# Reading a minibinder's interface with a PAS domain

The surface this binder covers is a patch of leucines, prolines and phenylalanines bordered by lysine and arginine side chains. It belongs to a PAS domain-containing protein from Rhodospirillales.

Target sequence: MIGEQPKGGIYNIDGDHPCEREHLLIDLAYDSSRFKDILSLWTSLRTENALPTKSDFSPHAFNRSALPYLILIDVEHDPLRFRYRLTGTMAESIQNANLTGHYVDDQEPIKLRDLLQTDLEELVRSKTPQHVRLTFTNIAGYPRRLQILRLPLSKNDQESPGEVDHILVVVQFESGE

The starting binder is a helical protein of 63 residues: MSSFSEEDYEEFLEELENDGADELLLQYARIVFQWFKDDGNDEKMEEYIEEFREEARRLRKKQ

Predicted starting complex, target first:
């Protein structure tokens, strides 16, 4: 957690209210310039049967205005677990917390945790991008929506190609939708 | 000794802030540090460190 007080009420998810997740078509990610730029970069970096690596995604490649909206997740295997490696400041506002170093399977609220864990496990299995909308109520009682783009990354080990070891996540808040 | 500790990183962020870095540059530095943490690529980290210093000086001149 960052500090002793919540940073704001606009995006802090209220665990007592419904949290809904909707799968969106990946083509709709191009309606967001932030998603479009990063999805295009990811697509250009992959090879025919290989995912991009974390090293392929140099931080130089990101538009600086997108940086607050990024999350990078470390993927551990056997057992499969997801740990936040970094969270941008705007991405942190979803839960009013710096989640760096913490595991998805330990976070609150439980309904959000379960949705995230399910989707991340599917991403690792499918090795394909995800585009989702999350609809929730913040702790001040206001409905909020955000979109999430998730991109799998791998080591591209020549002997064991394609094992996902990181997930790049980008968020975009919707205005009133 | 060749990798940045959390304490080394915090000192570097203070240096950048004192040199004129804005919030976006500090976020960029945070992301680069976390991106390469534990990768053992000190040469690449040093190149980014110099880039951050140069950008902070540039931002100060804009003020």
């Amino acid at each position: 957690m960052i500090g002793e007080q919540p940073k704001g009420g606009i995006y802090n998810i209220d665990g007592d209210h419904p949290c809904e997740r909707e799968h969106l078509l990946i083509d709709l990610a191009y309606d967001s310039s932030r998603f479009k730029d990063i999805l295009s970069l990811w697509t250009s970096l992959r090879t025919e049967n290989a995912l991009p690596t974390k090293s392929d995604f140099s931080p130089h490649a990101f538009n600086r205005s997108a940086l607050p909206y990024l999350i990078l997740i470390d993927v551990e295997h056997d057992p499969l677990r997801f740990r936040y490696r970094l969270t941008g400041t705007m991405a942190e506002s979803i839960q009013n917390a710096n989640l760096t170093g913490h595991y998805v399977d330990d976070q609150e609220p439980i309904k959000l945790r379960d949705l995230l864990q399910t989707d991340l496990e599917e991403l690792v299995r499918s090795k394909t991008p995800q585009h989702v909308r999350l609809t929730f109520t913040n702790i001040a009682g206001y409905p909020r929506r955000l979109q999430i783009l998730r991109l799998p990354l791998s080591k591209n080990d020549q002997e064991s190609p394609g094992e996902v070891d990181h997930i790049l996540v980008v968020v975009q808040f919707e205005s009133g939708e | 000794m060749s990798s940045f500790s959390e304490e080394d990183y915090e000192e570097f962020l203070e240096e950048l802030e004192n040199d004129g870095a804005d919030e976006l540059l500090l976020q960029y530095a945070r992301i680069v540090f976390q991106w390469f943490k534990d990768d053992g690529n000190d040469e690449k980290m040093e190149e980014y460190i110099e880039e951050f210093r140069e950008e902070a000086r540039r931002l100060r001149k804009k003020q």

All structures and binding changes here come from a model's assessment of each variant's interface, and none is measured. Mutations are always in the binder. Each design is built from and compared with the reference, the best design so far.

## The second helix and its neighbors

What do p.Gln34His and p.Phe36Trp do? Gln34 rests on target Leu86 and hydrogen-bonds through its backbone to target Arg85, while Phe36 lies against target Pro59.

Result: Predicted affinity is about the same. His34 keeps both contacts and Trp36 adds target Ser55, but binder Trp35 loses a backbone bond to Arg85. The starting design remains the reference.

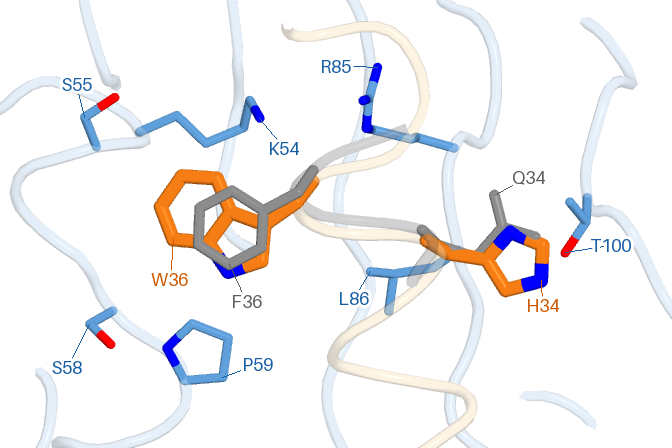
Mutations p.Phe36Trp and p.Gln34His near target Pro59, Arg85 and Leu86, with old side chains gray, new ones orange and target residues blue. In every panel, a dashed line is a polar contact in that particular model; only those that persist from model to model count as bonds in the text.

How do p.Val32Ala, p.Tyr48Phe and p.Glu55Met fare? On the target, Val32 touches Pro59, Tyr48 bonds to Ser58 and leans on His60, and Glu55 forms a salt bridge with Arg64.

Result: The modelled interaction gets weaker, with no reliable placement of the binder. Removing nonpolar bulk, a hydroxyl and a charge together leaves the cause open.

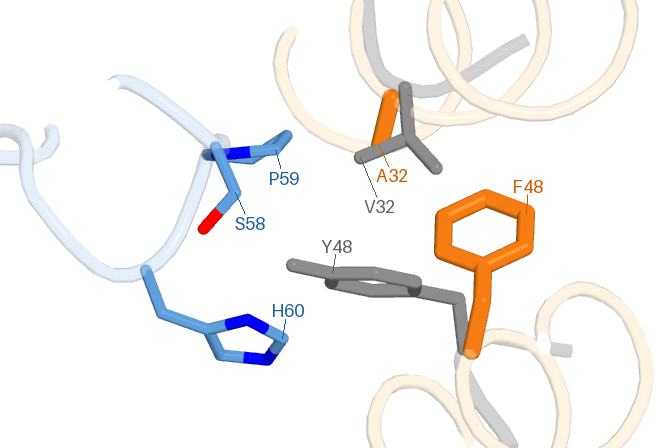
Mutations p.Tyr48Phe and p.Val32Ala beside target Ser58, Pro59 and His60.

What follows from p.Ile31Met and p.Tyr48Ser? Ile31 sits against target Leu67 and Leu86, and Tyr48 meets target Ser58 and His60.

Result: The predicted effect is roughly neutral. Met31 keeps both leucines and reaches target Leu70, Ser48 bonds to His60, and binder Trp35 loses its backbone bond to Arg85. Methionine's flexible, nonpolar chain seems compatible with the leucines.

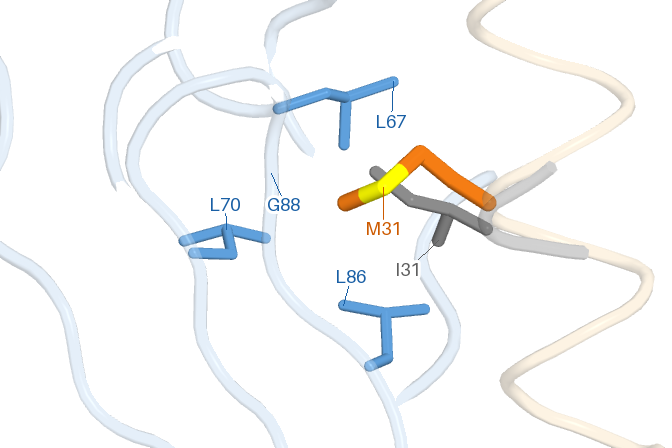
Mutation p.Ile31Met among target Leu67, Leu70 and Leu86.

And p.Ile31Gln, p.Asp39Glu and p.Tyr48Ala? Besides the same leucine and Ser58/His60 contacts, these involve Asp39's salt bridges to target Lys54 and Arg85.

Result: The calculation disfavors this design and cannot dock it convincingly. A polar amide among leucines is a plausible cost, though the other mutations may contribute.

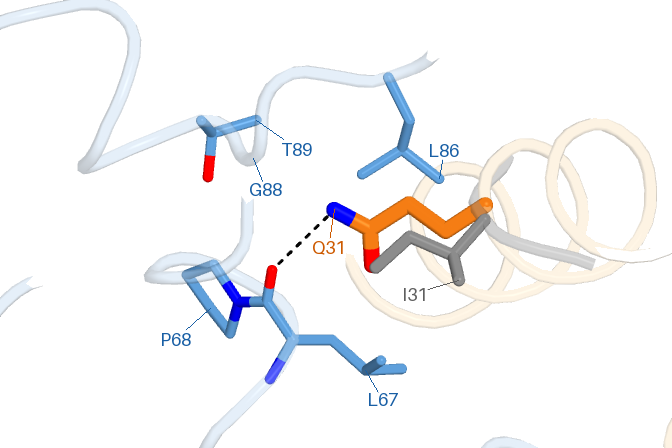
Mutation p.Ile31Gln near target Leu67, Pro68 and Leu86.

What happens with p.Arg30Gln, p.Lys37Leu and p.Glu55Leu? Arg30 has no consistent partner, Lys37's backbone bonds to target Arg85, and Glu55 pairs with target Arg64.

Result: Predicted affinity is lower, and the binding position becomes uncertain. Leucine can still offer a backbone bond at 37 but cannot form a salt bridge at 55, making the latter the likelier cause.

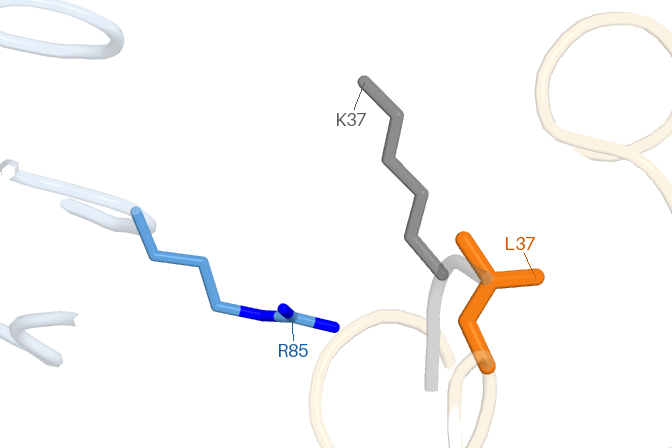
Mutation p.Lys37Leu beside target Arg85.

## The hydrophobic center

What comes of p.Tyr28Met, p.Ile31Tyr and p.Trp35Tyr? Tyr28 covers target Pro59, Arg64 and Leu67, and Ile31 meets target Leu67 and Leu86. Trp35 nestles among target Lys54, Phe57, Pro59, Phe62, Leu72, Leu86 and Leu168, with hydrogen bonds to Lys54 and Arg85.

Result: The combination is computed to be unfavorable, and no trustworthy arrangement emerges. Tyrosine may underfill the tryptophan's pocket, but three central side chains change at once.

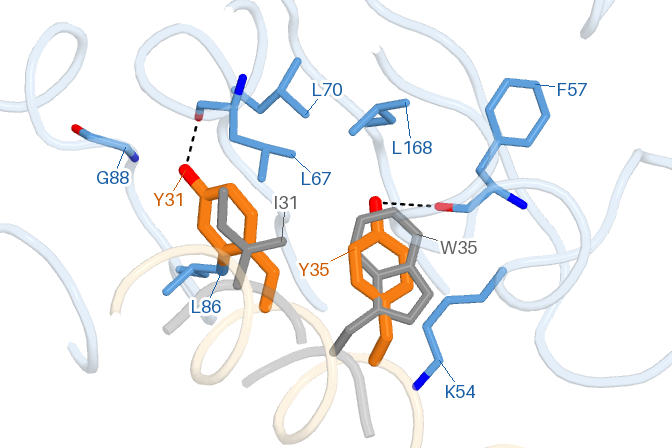
Mutations p.Trp35Tyr and p.Ile31Tyr near target Phe57, Leu67, Leu86 and Leu168.

How about p.Leu24Phe, p.Tyr28His and p.Trp35Lys? Leu24 only grazes target Arg64, while Tyr28 and Trp35 make the broad contacts just described.

Result: The predicted effect is negative, without a dependable bound structure. Lysine probably suits neither the oily pocket nor its positive rim, although it is not tested alone.

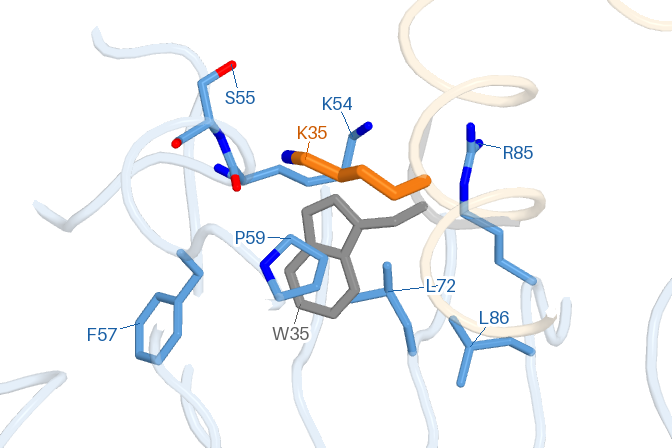
Mutation p.Trp35Lys, overlaid on the reference's pose, near target Lys54, Phe57, Leu72 and Arg85.

What do p.Leu24Glu, p.Tyr28Phe and p.Phe36Val bring? On the target, Leu24 brushes Arg64, Tyr28 spans Pro59, Arg64 and Leu67, and Phe36 touches Pro59.

Result: The modelled interaction hardly changes. Phe28 keeps the tyrosine's partners, suggesting that the hydroxyl is dispensable. Glu24 still skims Arg64, Val36 only grazes target Lys54 and Arg85, and binder Asp39 loses its bridge to Arg85.

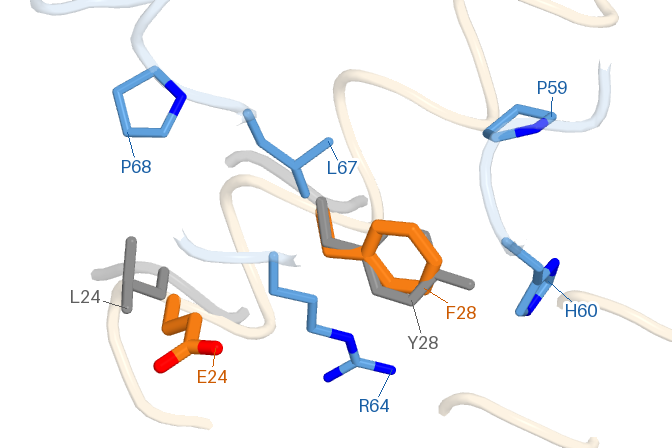
Mutations p.Tyr28Phe and p.Leu24Glu beside target Pro59, Arg64 and Leu67.

Where do p.Tyr28Arg, p.Arg30Val and p.Asp39Ala lead? Tyr28 lies partly on target Arg64, Arg30 lacks a regular contact, and Asp39 bridges target Lys54 and Arg85.

Result: Affinity is predicted to be lower, and the model cannot settle on a placement. Putting arginine beside arginine and removing an acid could both be costly against this basic border.

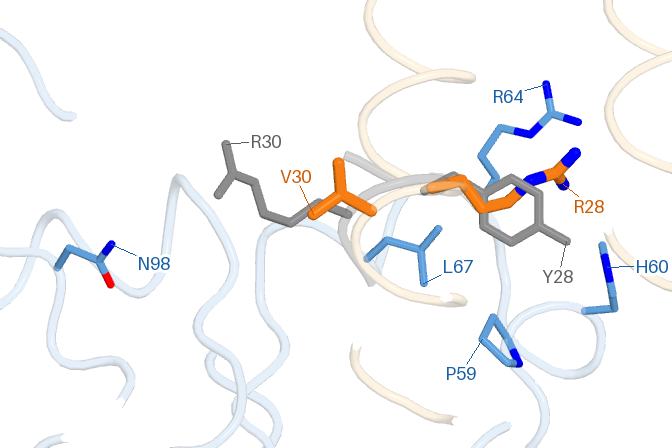
Mutations p.Tyr28Arg and p.Arg30Val with target Pro59, Arg64, Leu67 and Asn98.

## Around target Thr87 and Thr89

What is the effect of p.Gln27Glu and p.Asp38Gly? Gln27 rests on target Thr89, and Asp38, in a loop, has no lasting target contact.

Result: The modelled interaction gets much stronger, and this design becomes the reference. Glu27 keeps Thr89, bonds to its backbone and also touches target Pro68. A carboxylate is a good acceptor for a backbone NH, which may explain the gain. Gly38 makes no steady contact but could help the loop turn.

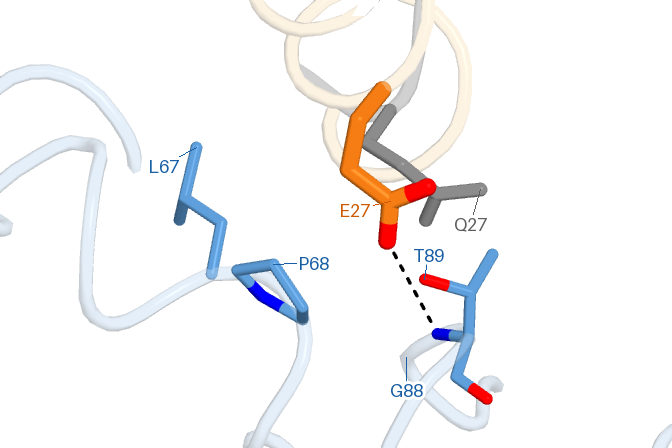
Mutation p.Gln27Glu beside target Pro68, Gly88 and Thr89.

What about p.Glu27Lys and p.Asp39Glu? Glu27 engages target Pro68 and Thr89, while Asp39 pairs with target Lys54 and Arg85.

Result: Predicted affinity is far lower. Glu39 preserves both salt bridges, whereas Lys27 holds no stable contact. This points to position 27, where lysine's charged amine cannot accept a hydrogen bond.

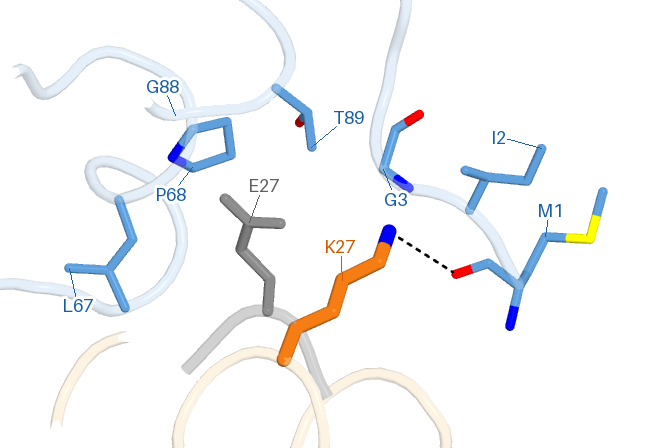
Mutation p.Glu27Lys near target Pro68, Thr89 and the target's N-terminal residues.

How do p.Arg30His, p.Phe36Trp and p.Tyr48Phe compare? In this reference, Arg30 bonds to the backbone of target Thr87, Phe36 touches target Pro59, and Tyr48 bonds to target Ser58 and His60.

Result: The design is disfavored by the calculation. His30 loses the contact, Phe48 merely brushes His60, and Trp36 shifts to target Ser55 and Ser58, while binder Trp35 leaves target Leu86. Since Trp36 was tolerated earlier, the lost hydrogen bonds may matter more.

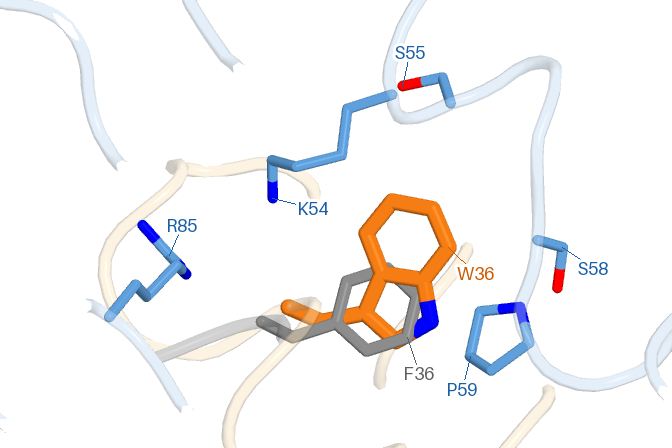
Mutation p.Phe36Trp near target Ser55, Ser58 and Pro59.

## Along target Arg85 and Leu86

What changes with p.Gln34Tyr, p.Lys37Leu and p.Asn41Asp? Gln34 touches target Leu86, both Gln34 and Lys37 bond through their backbones to target Arg85, and Asn41 has no regular partner.

Result: The computed effect is close to neutral. Tyr34 adds target Thr100, and Asp41 stays unengaged. Both backbone bonds survive, as they can when a new side chain leaves the main chain in place.

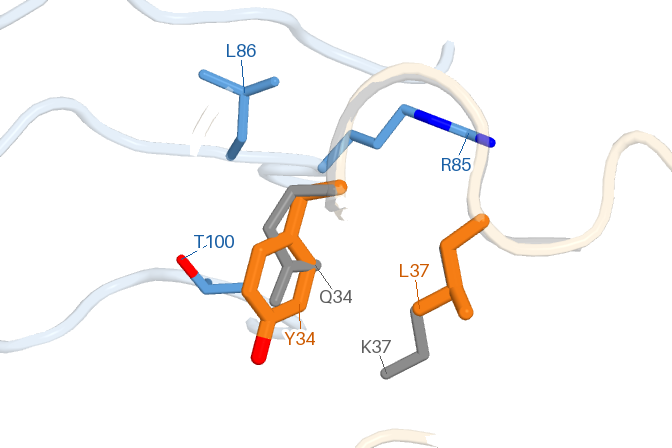
Mutations p.Gln34Tyr and p.Lys37Leu beside target Arg85, Leu86 and Thr100.

What do p.Asp19Ile, p.Leu24Glu and p.Gln34Phe do together? Asp19 makes no steady contact, Leu24 grazes target Arg64, and Gln34 meets target Arg85 and Leu86.

Result: The predicted effect is positive, and all three mutations enter the reference. Glu24 settles against Arg64, Phe34 adds target Thr100, and Ile19 remains unengaged. Binder Tyr48 loses a bond to target His60's backbone. Glu24 and a ring at 34 each appeared in neutral designs, so the contacts do not fully explain the gain.

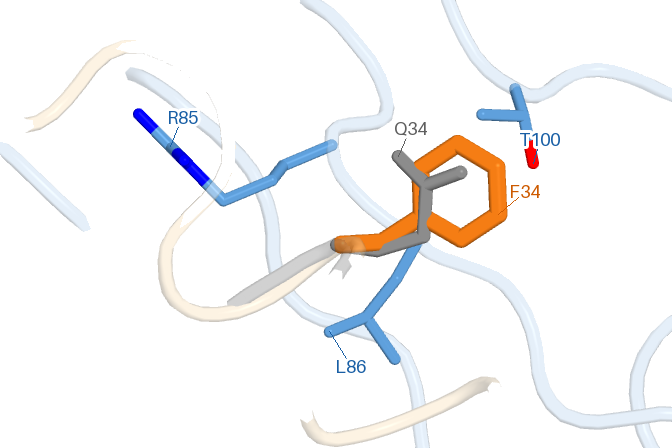
Mutation p.Gln34Phe beside target Arg85, Leu86 and Thr100.

## Around target His60 and Arg64

What follows from p.Tyr28Asp, p.Lys37Glu and p.Glu55Trp? Tyr28 covers target Pro59, Arg64 and Leu67 and now bonds to target His60. Lys37's backbone holds target Arg85, and Glu55 bridges to Arg64.

Result: The modelled interaction gets much weaker, with no credible docking. Even near an arginine, a small acid probably cannot replace the ring's packing, and tryptophan cannot supply Glu55's charge.

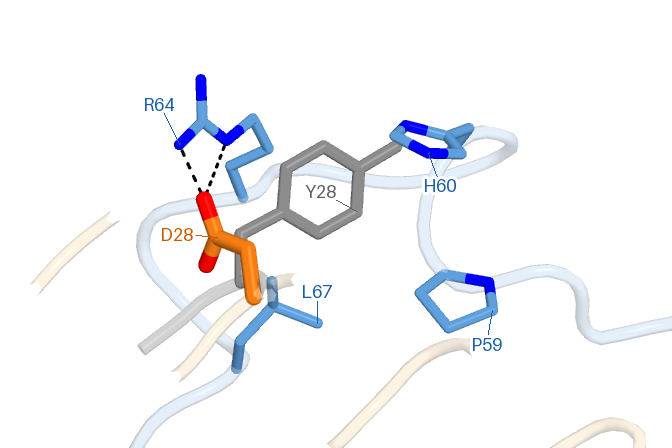
Mutation p.Tyr28Asp near target Pro59, His60, Arg64 and Leu67.

How do p.Tyr28Phe, p.Arg30Lys and p.Lys44Glu fare? Tyr28 has those same contacts, Arg30 bonds to target Thr87's backbone and pairs with target Glu92, and Lys44 has no consistent partner.

Result: Predicted affinity is higher, giving a new reference. Phe28 keeps its packing and now rests on His60, Lys30 retains both interactions, and Glu44 makes no steady contact. Binder Tyr48 loses its bonds to target Ser58 and His60, and binder Glu51 stops packing on His60. These contacts offer no clear explanation, and no single mutation can take the credit.

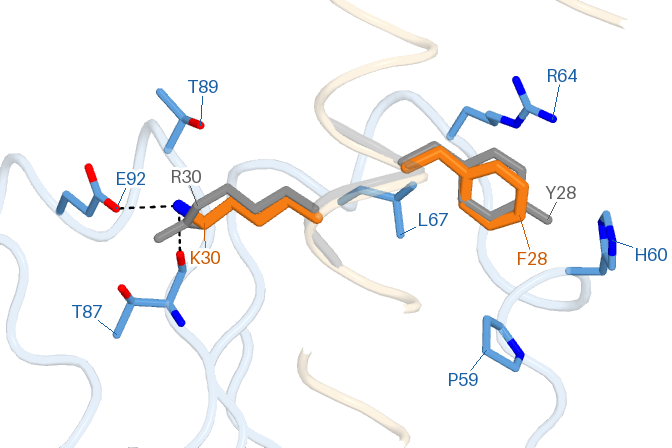
Mutations p.Tyr28Phe and p.Arg30Lys with target His60, Arg64, Thr87 and Glu92.

## The surface as a whole

That last reference is the best design, with a confidently modelled interface and far higher predicted affinity than the start. It carries p.Asp19Ile, p.Leu24Glu, p.Gln27Glu, p.Tyr28Phe, p.Arg30Lys, p.Gln34Phe, p.Asp38Gly and p.Lys44Glu.

Its sequence: MSSFSEEDYEEFLEELENIGADEELLEFAKIVFFWFKGDGNDEEMEEYIEEFREEARRLRKKQ

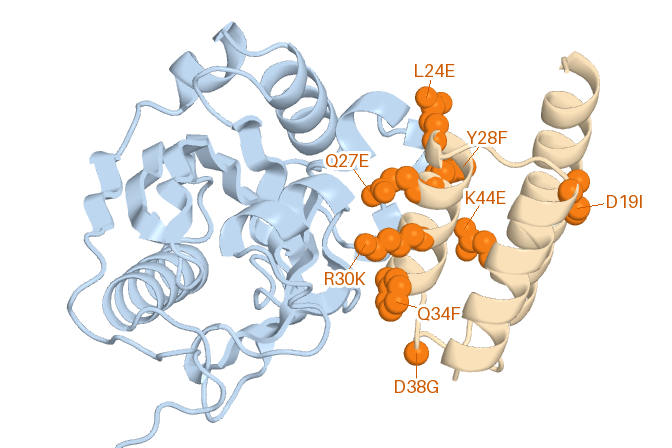
The whole complex, with the target pale blue, the binder pale orange and side chains that differ from the start as orange spheres.

The predictions favor a nonpolar center on the binder's second helix: tryptophan at 35 in the pocket lined by target Phe57, Phe62 and Leu72, phenylalanine or tyrosine at 28 over target Pro59 and Leu67, and isoleucine or methionine at 31 against the leucines. Binder Val32 completes this patch, while positions 34, 36 and 37 accept more variety.

Around that center, they favor glutamate at 27 for target Thr89, acids at 39 and 55 for target Lys54, Arg85 and Arg64, and a long basic side chain at 30 for target Thr87 and Glu92. Most of this evidence comes from combined mutations. With that caution, the predictions argue against lysine at 27, charged residues at 28 or 35, a polar residue at 31, and removing the acid at 39 or 55.